Designing a minibinder for a Paenibacillus DUF4362 protein

The binder covers a mixed surface on a DUF4362 domain-containing protein from Paenibacillus: the greasy N-terminal segment, loops bearing polar and nonpolar side chains, and a tyrosine near the C-terminus. The binder has 78 residues, forming five strands and two helices. All structures and effects here come from a structure prediction model, and real binding may differ.

Target: MMRKAAIIALALLLLTACGRVGDSGQTDGSGKSQGAGDDFPKVTEPYNPDRAIENGDVVNVHGKYSNLEKWNQFVTHVKEKQAGRMNVRITQYTIEGDPIFYELTYDGKQIYYTFDNSMDAFGSDLGRPSTTCEGLDTKQNDQGQSYVVLTGCVDQKTADTFYFAADAK

Starting binder: MIEIETYDEDNFEIKVIKNKKTGLVNIAIFDKETDKKGFILFDKDGEILESFNVKEFMYSNSKKGKLFYKLIEKYKKQ

Predicted complex (target, then binder):
Amino acid sequence: MMRKAAIIALALLLLTACGRVGDSGQTDGSGKSQGAGDDFPKVTEPYNPDRAIENGDVVNVHGKYSNLEKWNQFVTHVKEKQAGRMNVRITQYTIEGDPIFYELTYDGKQIYYTFDNSMDAFGSDLGRPSTTCEGLDTKQNDQGQSYVVLTGCVDQKTADTFYFAADAK
Amino acid sequence: MIEIETYDEDNFEIKVIKNKKTGLVNIAIFDKETDKKGFILFDKDGEILESFNVKEFMYSNSKKGKLFYKLIEKYKKQ
């Protein structure tokens, strides 16, 4: 049953889950992934878009991307099954300016994916779930825009948090 | 300056989040039964800036789909 519940209620949600904000990223280096402290530049608070861009993150501010070529390189590397490890961190900003992280590490065989919403102040179920996936694919939405999806993932719930517009600019 | 309107049902949640300063509006949906999420983000003029998984919810002939569609139509450029 739909209730016409509190009209002015709390919390931002999407691509987020709630809980508590983790401690500062300084202690554990960066966001969470297998070997994350070594694979990605450190995330310090406040992690504004300029800092994320300087760190080499692929940065999404409300549909506007920076460092997009790094994403294109990662996709090519994985789809062509090139030898060698390649990492990419996508940092997406909420409308209030909190970062959400999508961390991908390709080890030459499979992708290790971590979704990290631990810095989303209005998020729910804060955490850093991880899974492994076999590859990438592209699907189109109902507006003809292409989206990247992770394929062959061990944990579909974690995989379903992944979001990237394939025709981003 | 953030306004939030939540429609919290037993099996889904929709949040309408509005930044009063910028006019940006995010309409987000979470399906509590499947844990699937979707969103659509409008600028101050009702143009779509970004969306994710909208088709999953909007066409489902369900209460959640009908409400999601209704809220999208409220902020979408006419």

Each step edits the incumbent, the best design so far, and is judged against it. Target residues are always labelled as such; all others are the binder's.

The first step is K37E, at a strand 4 lysine with no steady target contact. The predicted effect is strongly negative, and the binder can no longer be placed with confidence. Lost contacts cannot explain this, though the new negative charge may be unwelcome near target D160.

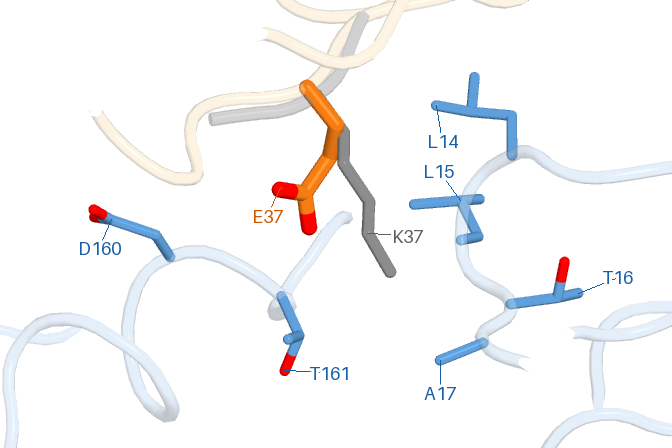
K37E near target D160 and T161, with the old side chain gray, the new one orange and target residues blue. Here and below, any dashes link polar atoms that lie close in one sampled model; the description keeps to bonds found in a majority of the models.

Next come E13N, A28V, K36R and E50V together. E13 and K36 graze target L13 and D160 respectively, A28 has no steady partner, and E50, on strand 5, hydrogen bonds to target N60 and Y163. The modelled interaction gets much weaker, with no reliable pose. Losing E50's bonds is a plausible cause, but the edits cannot be separated.

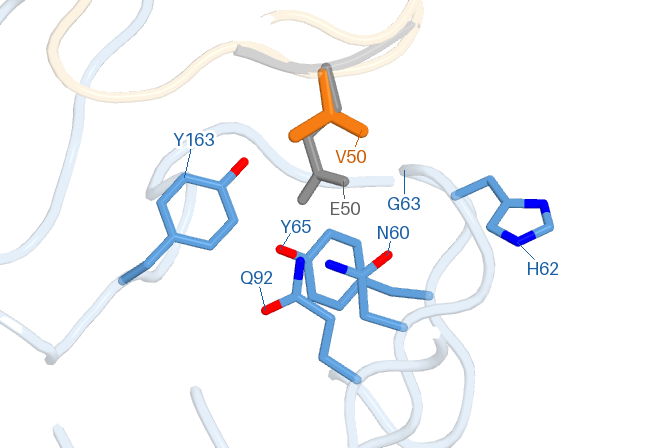
E50V among target N60, H62, G63 and Y163.

E50N alone follows, replacing the glutamate that bonds to target N60 and Y163 and rests against target G63. It is predicted to be very harmful, leaving the placement uncertain. Asparagine is polar but shorter and uncharged, so polarity alone seems insufficient.

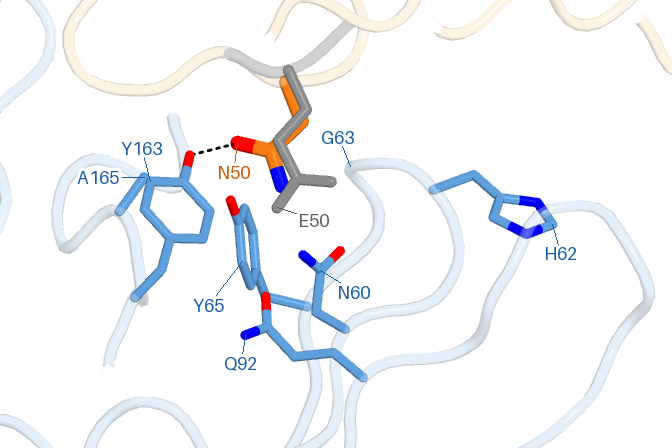
E50N beside target N60, G63 and Y163.

K36Q replaces the strand 4 lysine that brushes target D160. The modelled interaction gets stronger, and this design becomes the incumbent. Q36 has no steady contact, but the binder shifts: K15, K37 and E50 gain target I7, L15 and A168 respectively, while D35 loses its salt bridge to target K157. The benefit is probably indirect.

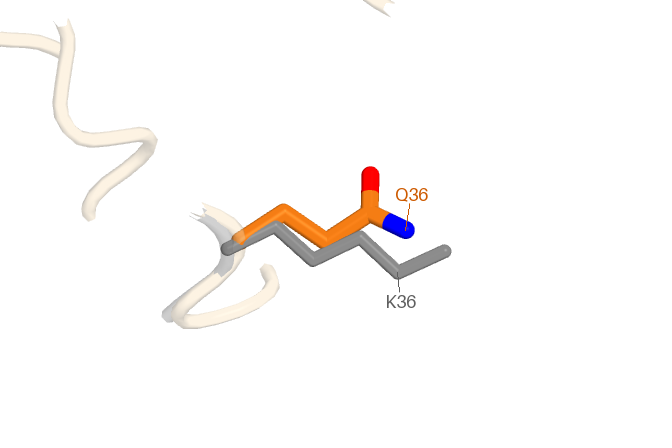
K36Q, with no target residue close enough to draw.

E50D shortens the glutamate, which now bonds to target N60 and lies against target G63 and A168. The predicted effect is negative. In a shifted pose, D50 keeps only target G63, suggesting that the charge needs glutamate's reach.

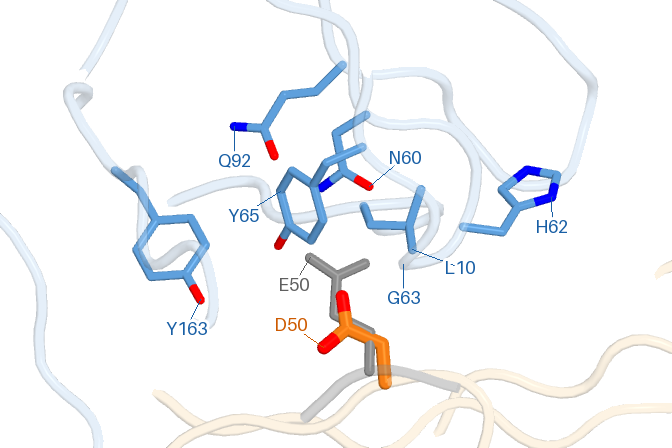
E50D near target N60, G63 and Y163.

F30T and V54S arrive together. F30, on strand 3, leans on target A17, and V54, in helix 1, makes a backbone hydrogen bond to target Q143. The pair is predicted to be harmful. Neither new residue holds a steady contact, and K55 also loses target Q143. Either swap to a small polar side chain could have loosened the fit.

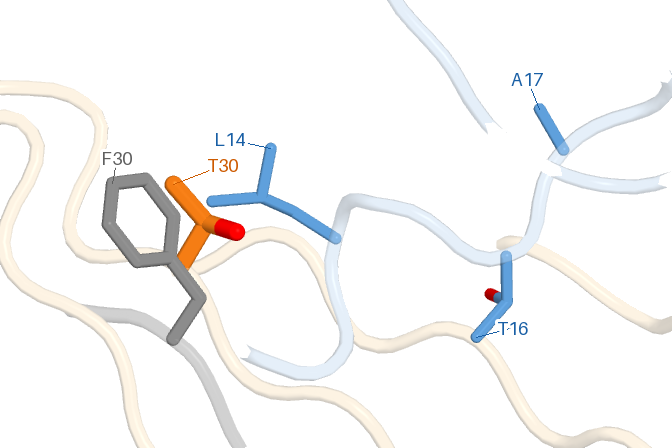
F30T near target L14, T16 and A17.

The next step combines N26E and K55V. N26, on strand 3, skims target L13 and I95, while K55, in helix 1, meets target Q143 through packing and a backbone bond. The predicted effect is positive, and both edits are kept. E26 still only skims its neighbours, whereas V55 retains target Q143 and adds target D142. As the pose shifts, L41 and E50 gain packing against target I95 and H62 respectively. A snugger fit may be responsible, though neither edit can take sole credit.

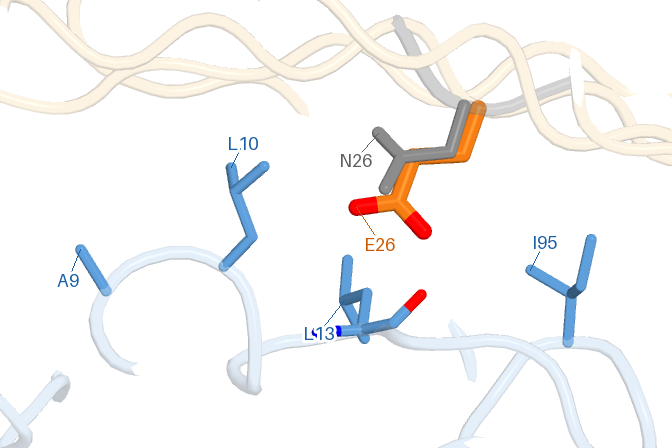
N26E near target L10, L13 and I95.

E50R reverses the charge of a residue now bonded to target N60, Y163 and the backbone of target G63. The modelled interaction gets far weaker, and no dependable pose emerges. Arginine is bulkier and donates hydrogen bonds, a likely mismatch for a site that suits an acceptor.

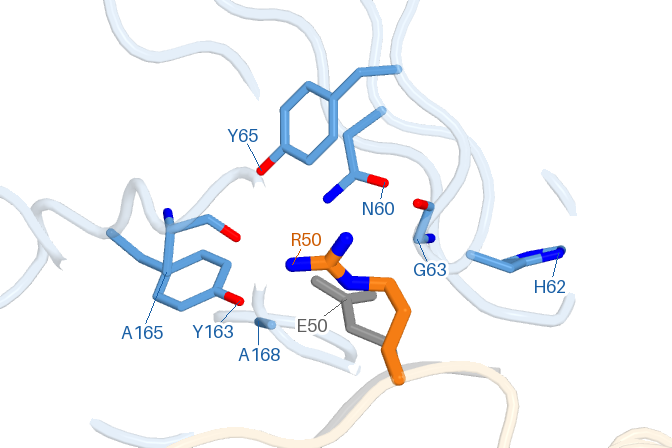
E50R among target N60, H62, G63 and Y163.

T6I is paired with V54A. T6, on strand 1, has no steady partner, and V54 has its backbone bond to target Q143. The predicted effect is negative. I6 just brushes target M2, R3 and K4, and A54 keeps the bond, but the binder moves and N53 loses its own bond to target Q143. Valine's bulk may help seat this region, though that is not tested alone.

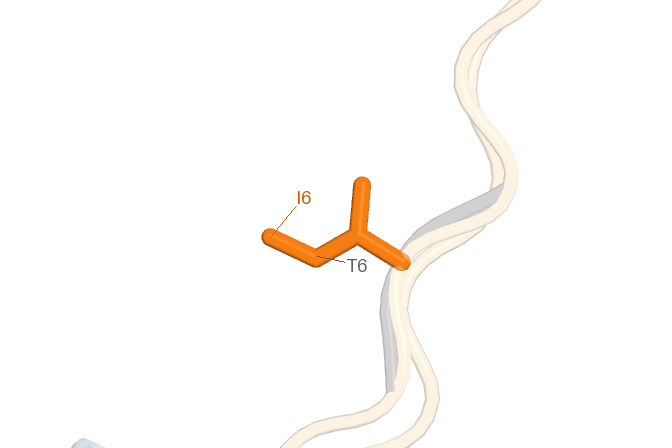
T6I, with no target residue close enough to draw.

N19L replaces a strand 2 asparagine that touches target I95 and hydrogen bonds to its backbone. This is predicted to be very harmful, and the pose becomes uncertain. Leucine is similar in size but cannot make that bond, which probably anchors the strand.

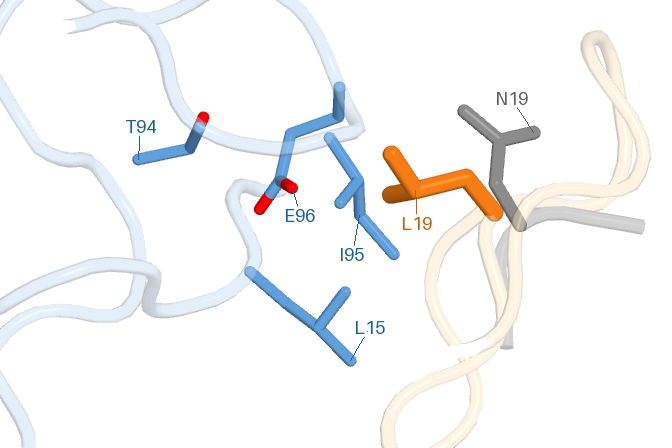
N19L beside target T94, I95 and E96.

E3W, E13A, F39L and L41R form one step. E3 has no steady contact and E13 grazes target A6 and I7. On strand 4, F39 lies against target L13 and Y163, and L41 against target H62 and I95. The modelled interaction gets much weaker, without a trustworthy pose. Shrinking F39 and putting a charge against target I95 are both suspects.

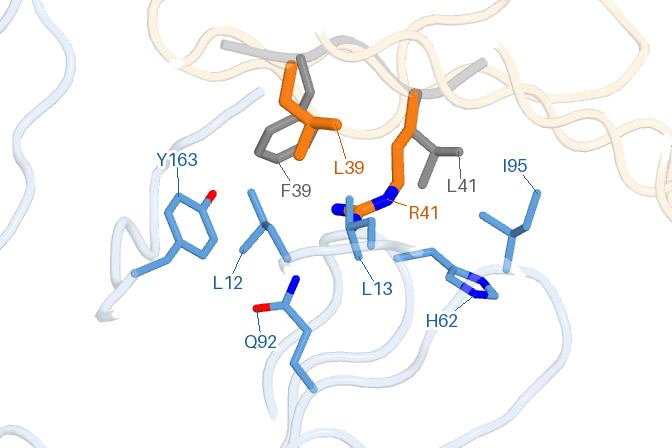
F39L and L41R near target H62, I95 and Y163.

Then come E26L, F52S, N53K and E56D. E26 skims target L13 and I95, and F52, on strand 5, nestles against target Y147, Y163 and A165. N53 bonds to target N141 and Q143, and E56 to the backbone of target D142. The predicted effect is strongly negative, with no reliable placement. Removing an aromatic ring while disturbing the adjoining hydrogen bonds may cost too much, but the blame cannot be divided.

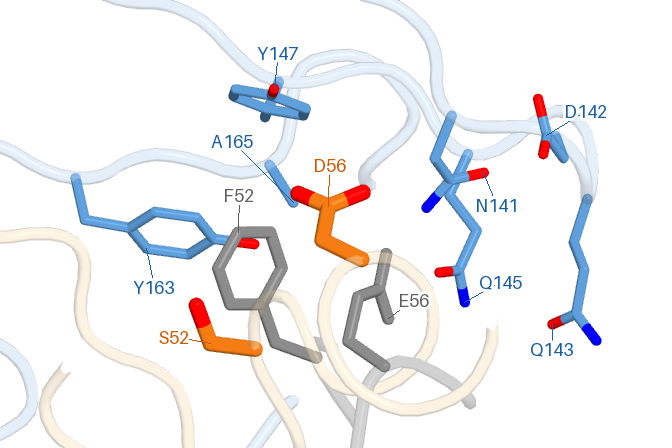
F52S and E56D near target N141, D142, Y147 and Y163.

Another step makes I4V, T6I, D35T and K70E. I4, on strand 1, grazes target F122, and the other three have no steady contacts. The set is predicted to be helpful and joins the incumbent. V4 rests on target F122, and V4 and I6 form backbone bonds with target I7 and A5 respectively. T35 bonds to target D160, E70 has no steady partner, and E13 and K15 gain bonds to target S124. Valine and isoleucine favor strands, which may promote the pairing, although T6I also appeared in a weaker design and no edit is isolated.

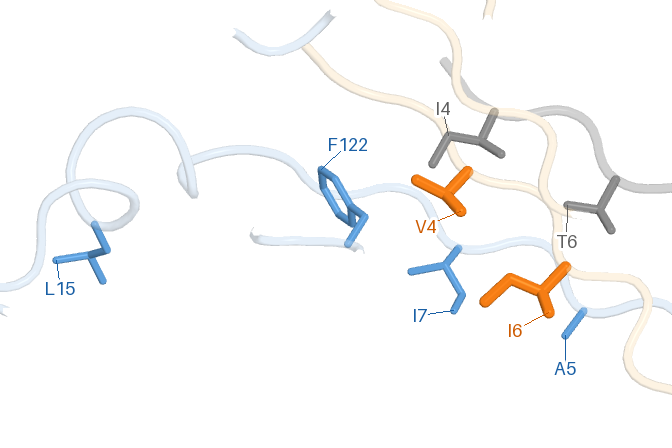
I4V and T6I alongside target A5, I7 and F122.

I6L and Q36N follow. I6 pairs with the backbone of target A5, and Q36 now hydrogen bonds to target D160. The modelled interaction gets weaker. L6 only brushes the target strand, and N36 has no steady contact. Leucine's lower strand preference and asparagine's shorter reach could each contribute.

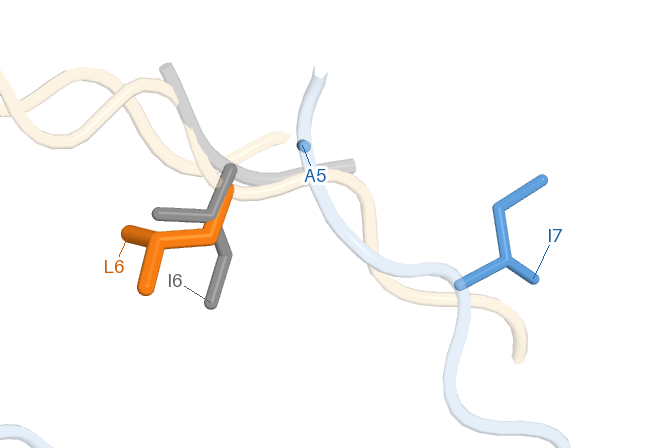
I6L beside target A5 and I7.

K15M changes a strand 2 lysine that bonds to target S124 and the backbone of target F122. The predicted effect is strongly negative, and no convincing pose remains. Methionine has similar length but no amino group, so the polar tip appears to matter.

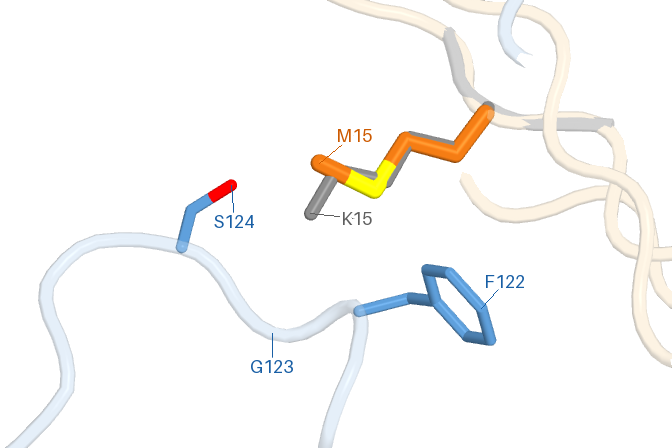
K15M near target F122, G123 and S124.

K15L is tried with K63R. K15 holds those same bonds, while K63, in helix 2, grazes target M1. Together they are predicted to be very harmful, leaving the binder without a settled position. This fits a need for lysine's tip, though K63R may contribute.

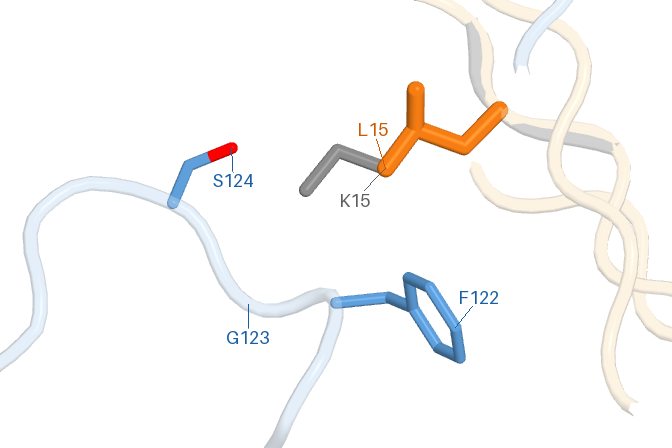
K15L near target F122, G123 and S124.

V4L, I17L, F39V and E50L are made together. V4 pairs with target I7 and touches target F122, I17 and F39 rest on target I95 and Y163 respectively, and E50 bonds to target N60, G63 and Y163. The modelled interaction gets far weaker, and the pose is unreliable. Losing the carboxylate is a likely cause, but the other edits could add to it.

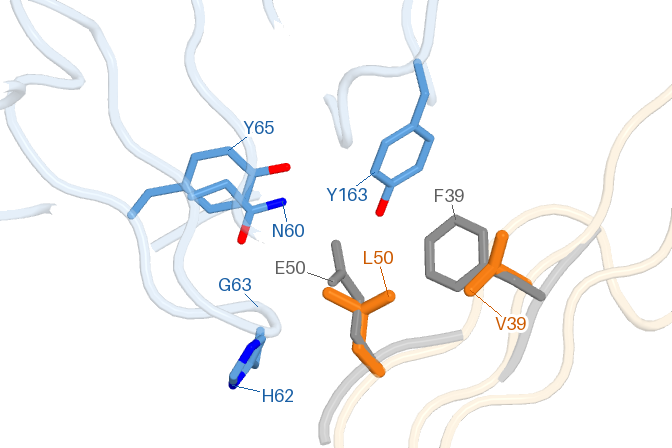
E50L and F39V near target N60, H62, G63 and Y163.

The best design carries I4V, T6I, N26E, D35T, K36Q, K55V and K70E. Its modelled interaction is much stronger than the starting binder's, and its interface is predicted with confidence.

Final binder: MIEVEIYDEDNFEIKVIKNKKTGLVEIAIFDKETTQKGFILFDKDGEILESFNVVEFMYSNSKKGKLFYELIEKYKKQ

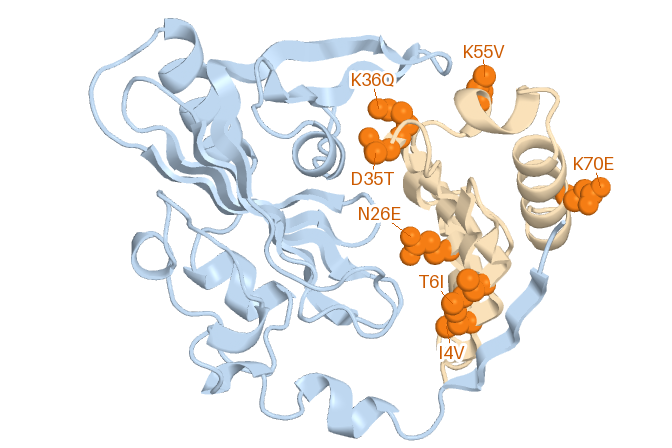
The final complex, target pale blue and binder pale orange, with side chains that differ from the start as orange spheres.

The predictions favor a binder with precisely placed polar groups. Single edits give the clearest evidence: glutamate at 50 for target N60, G63 and Y163, asparagine at 19 for the backbone of target I95, and lysine at 15 for target F122 and S124. Position 37, which ends up bonded to the backbone of target T161, favors lysine over glutamate.

With less certainty, since the evidence comes mostly from grouped edits and modelled contacts, they favor β-branched residues at 4 and 6 along the target's N-terminal strand, and neutral polar residues at 35 and 36 facing target D160. Aliphatic side chains at 17, 24 and 41 cover target I95, aromatic rings at 39 and 52 meet target Y163, and N53, V54, V55 and E56 hold target N141 to Q143. The main things to avoid are shortening or neutralizing E50, reversing the charge at 37 or 50, and swapping the hydrogen-bonding side chains at 15 and 19 for greasy ones.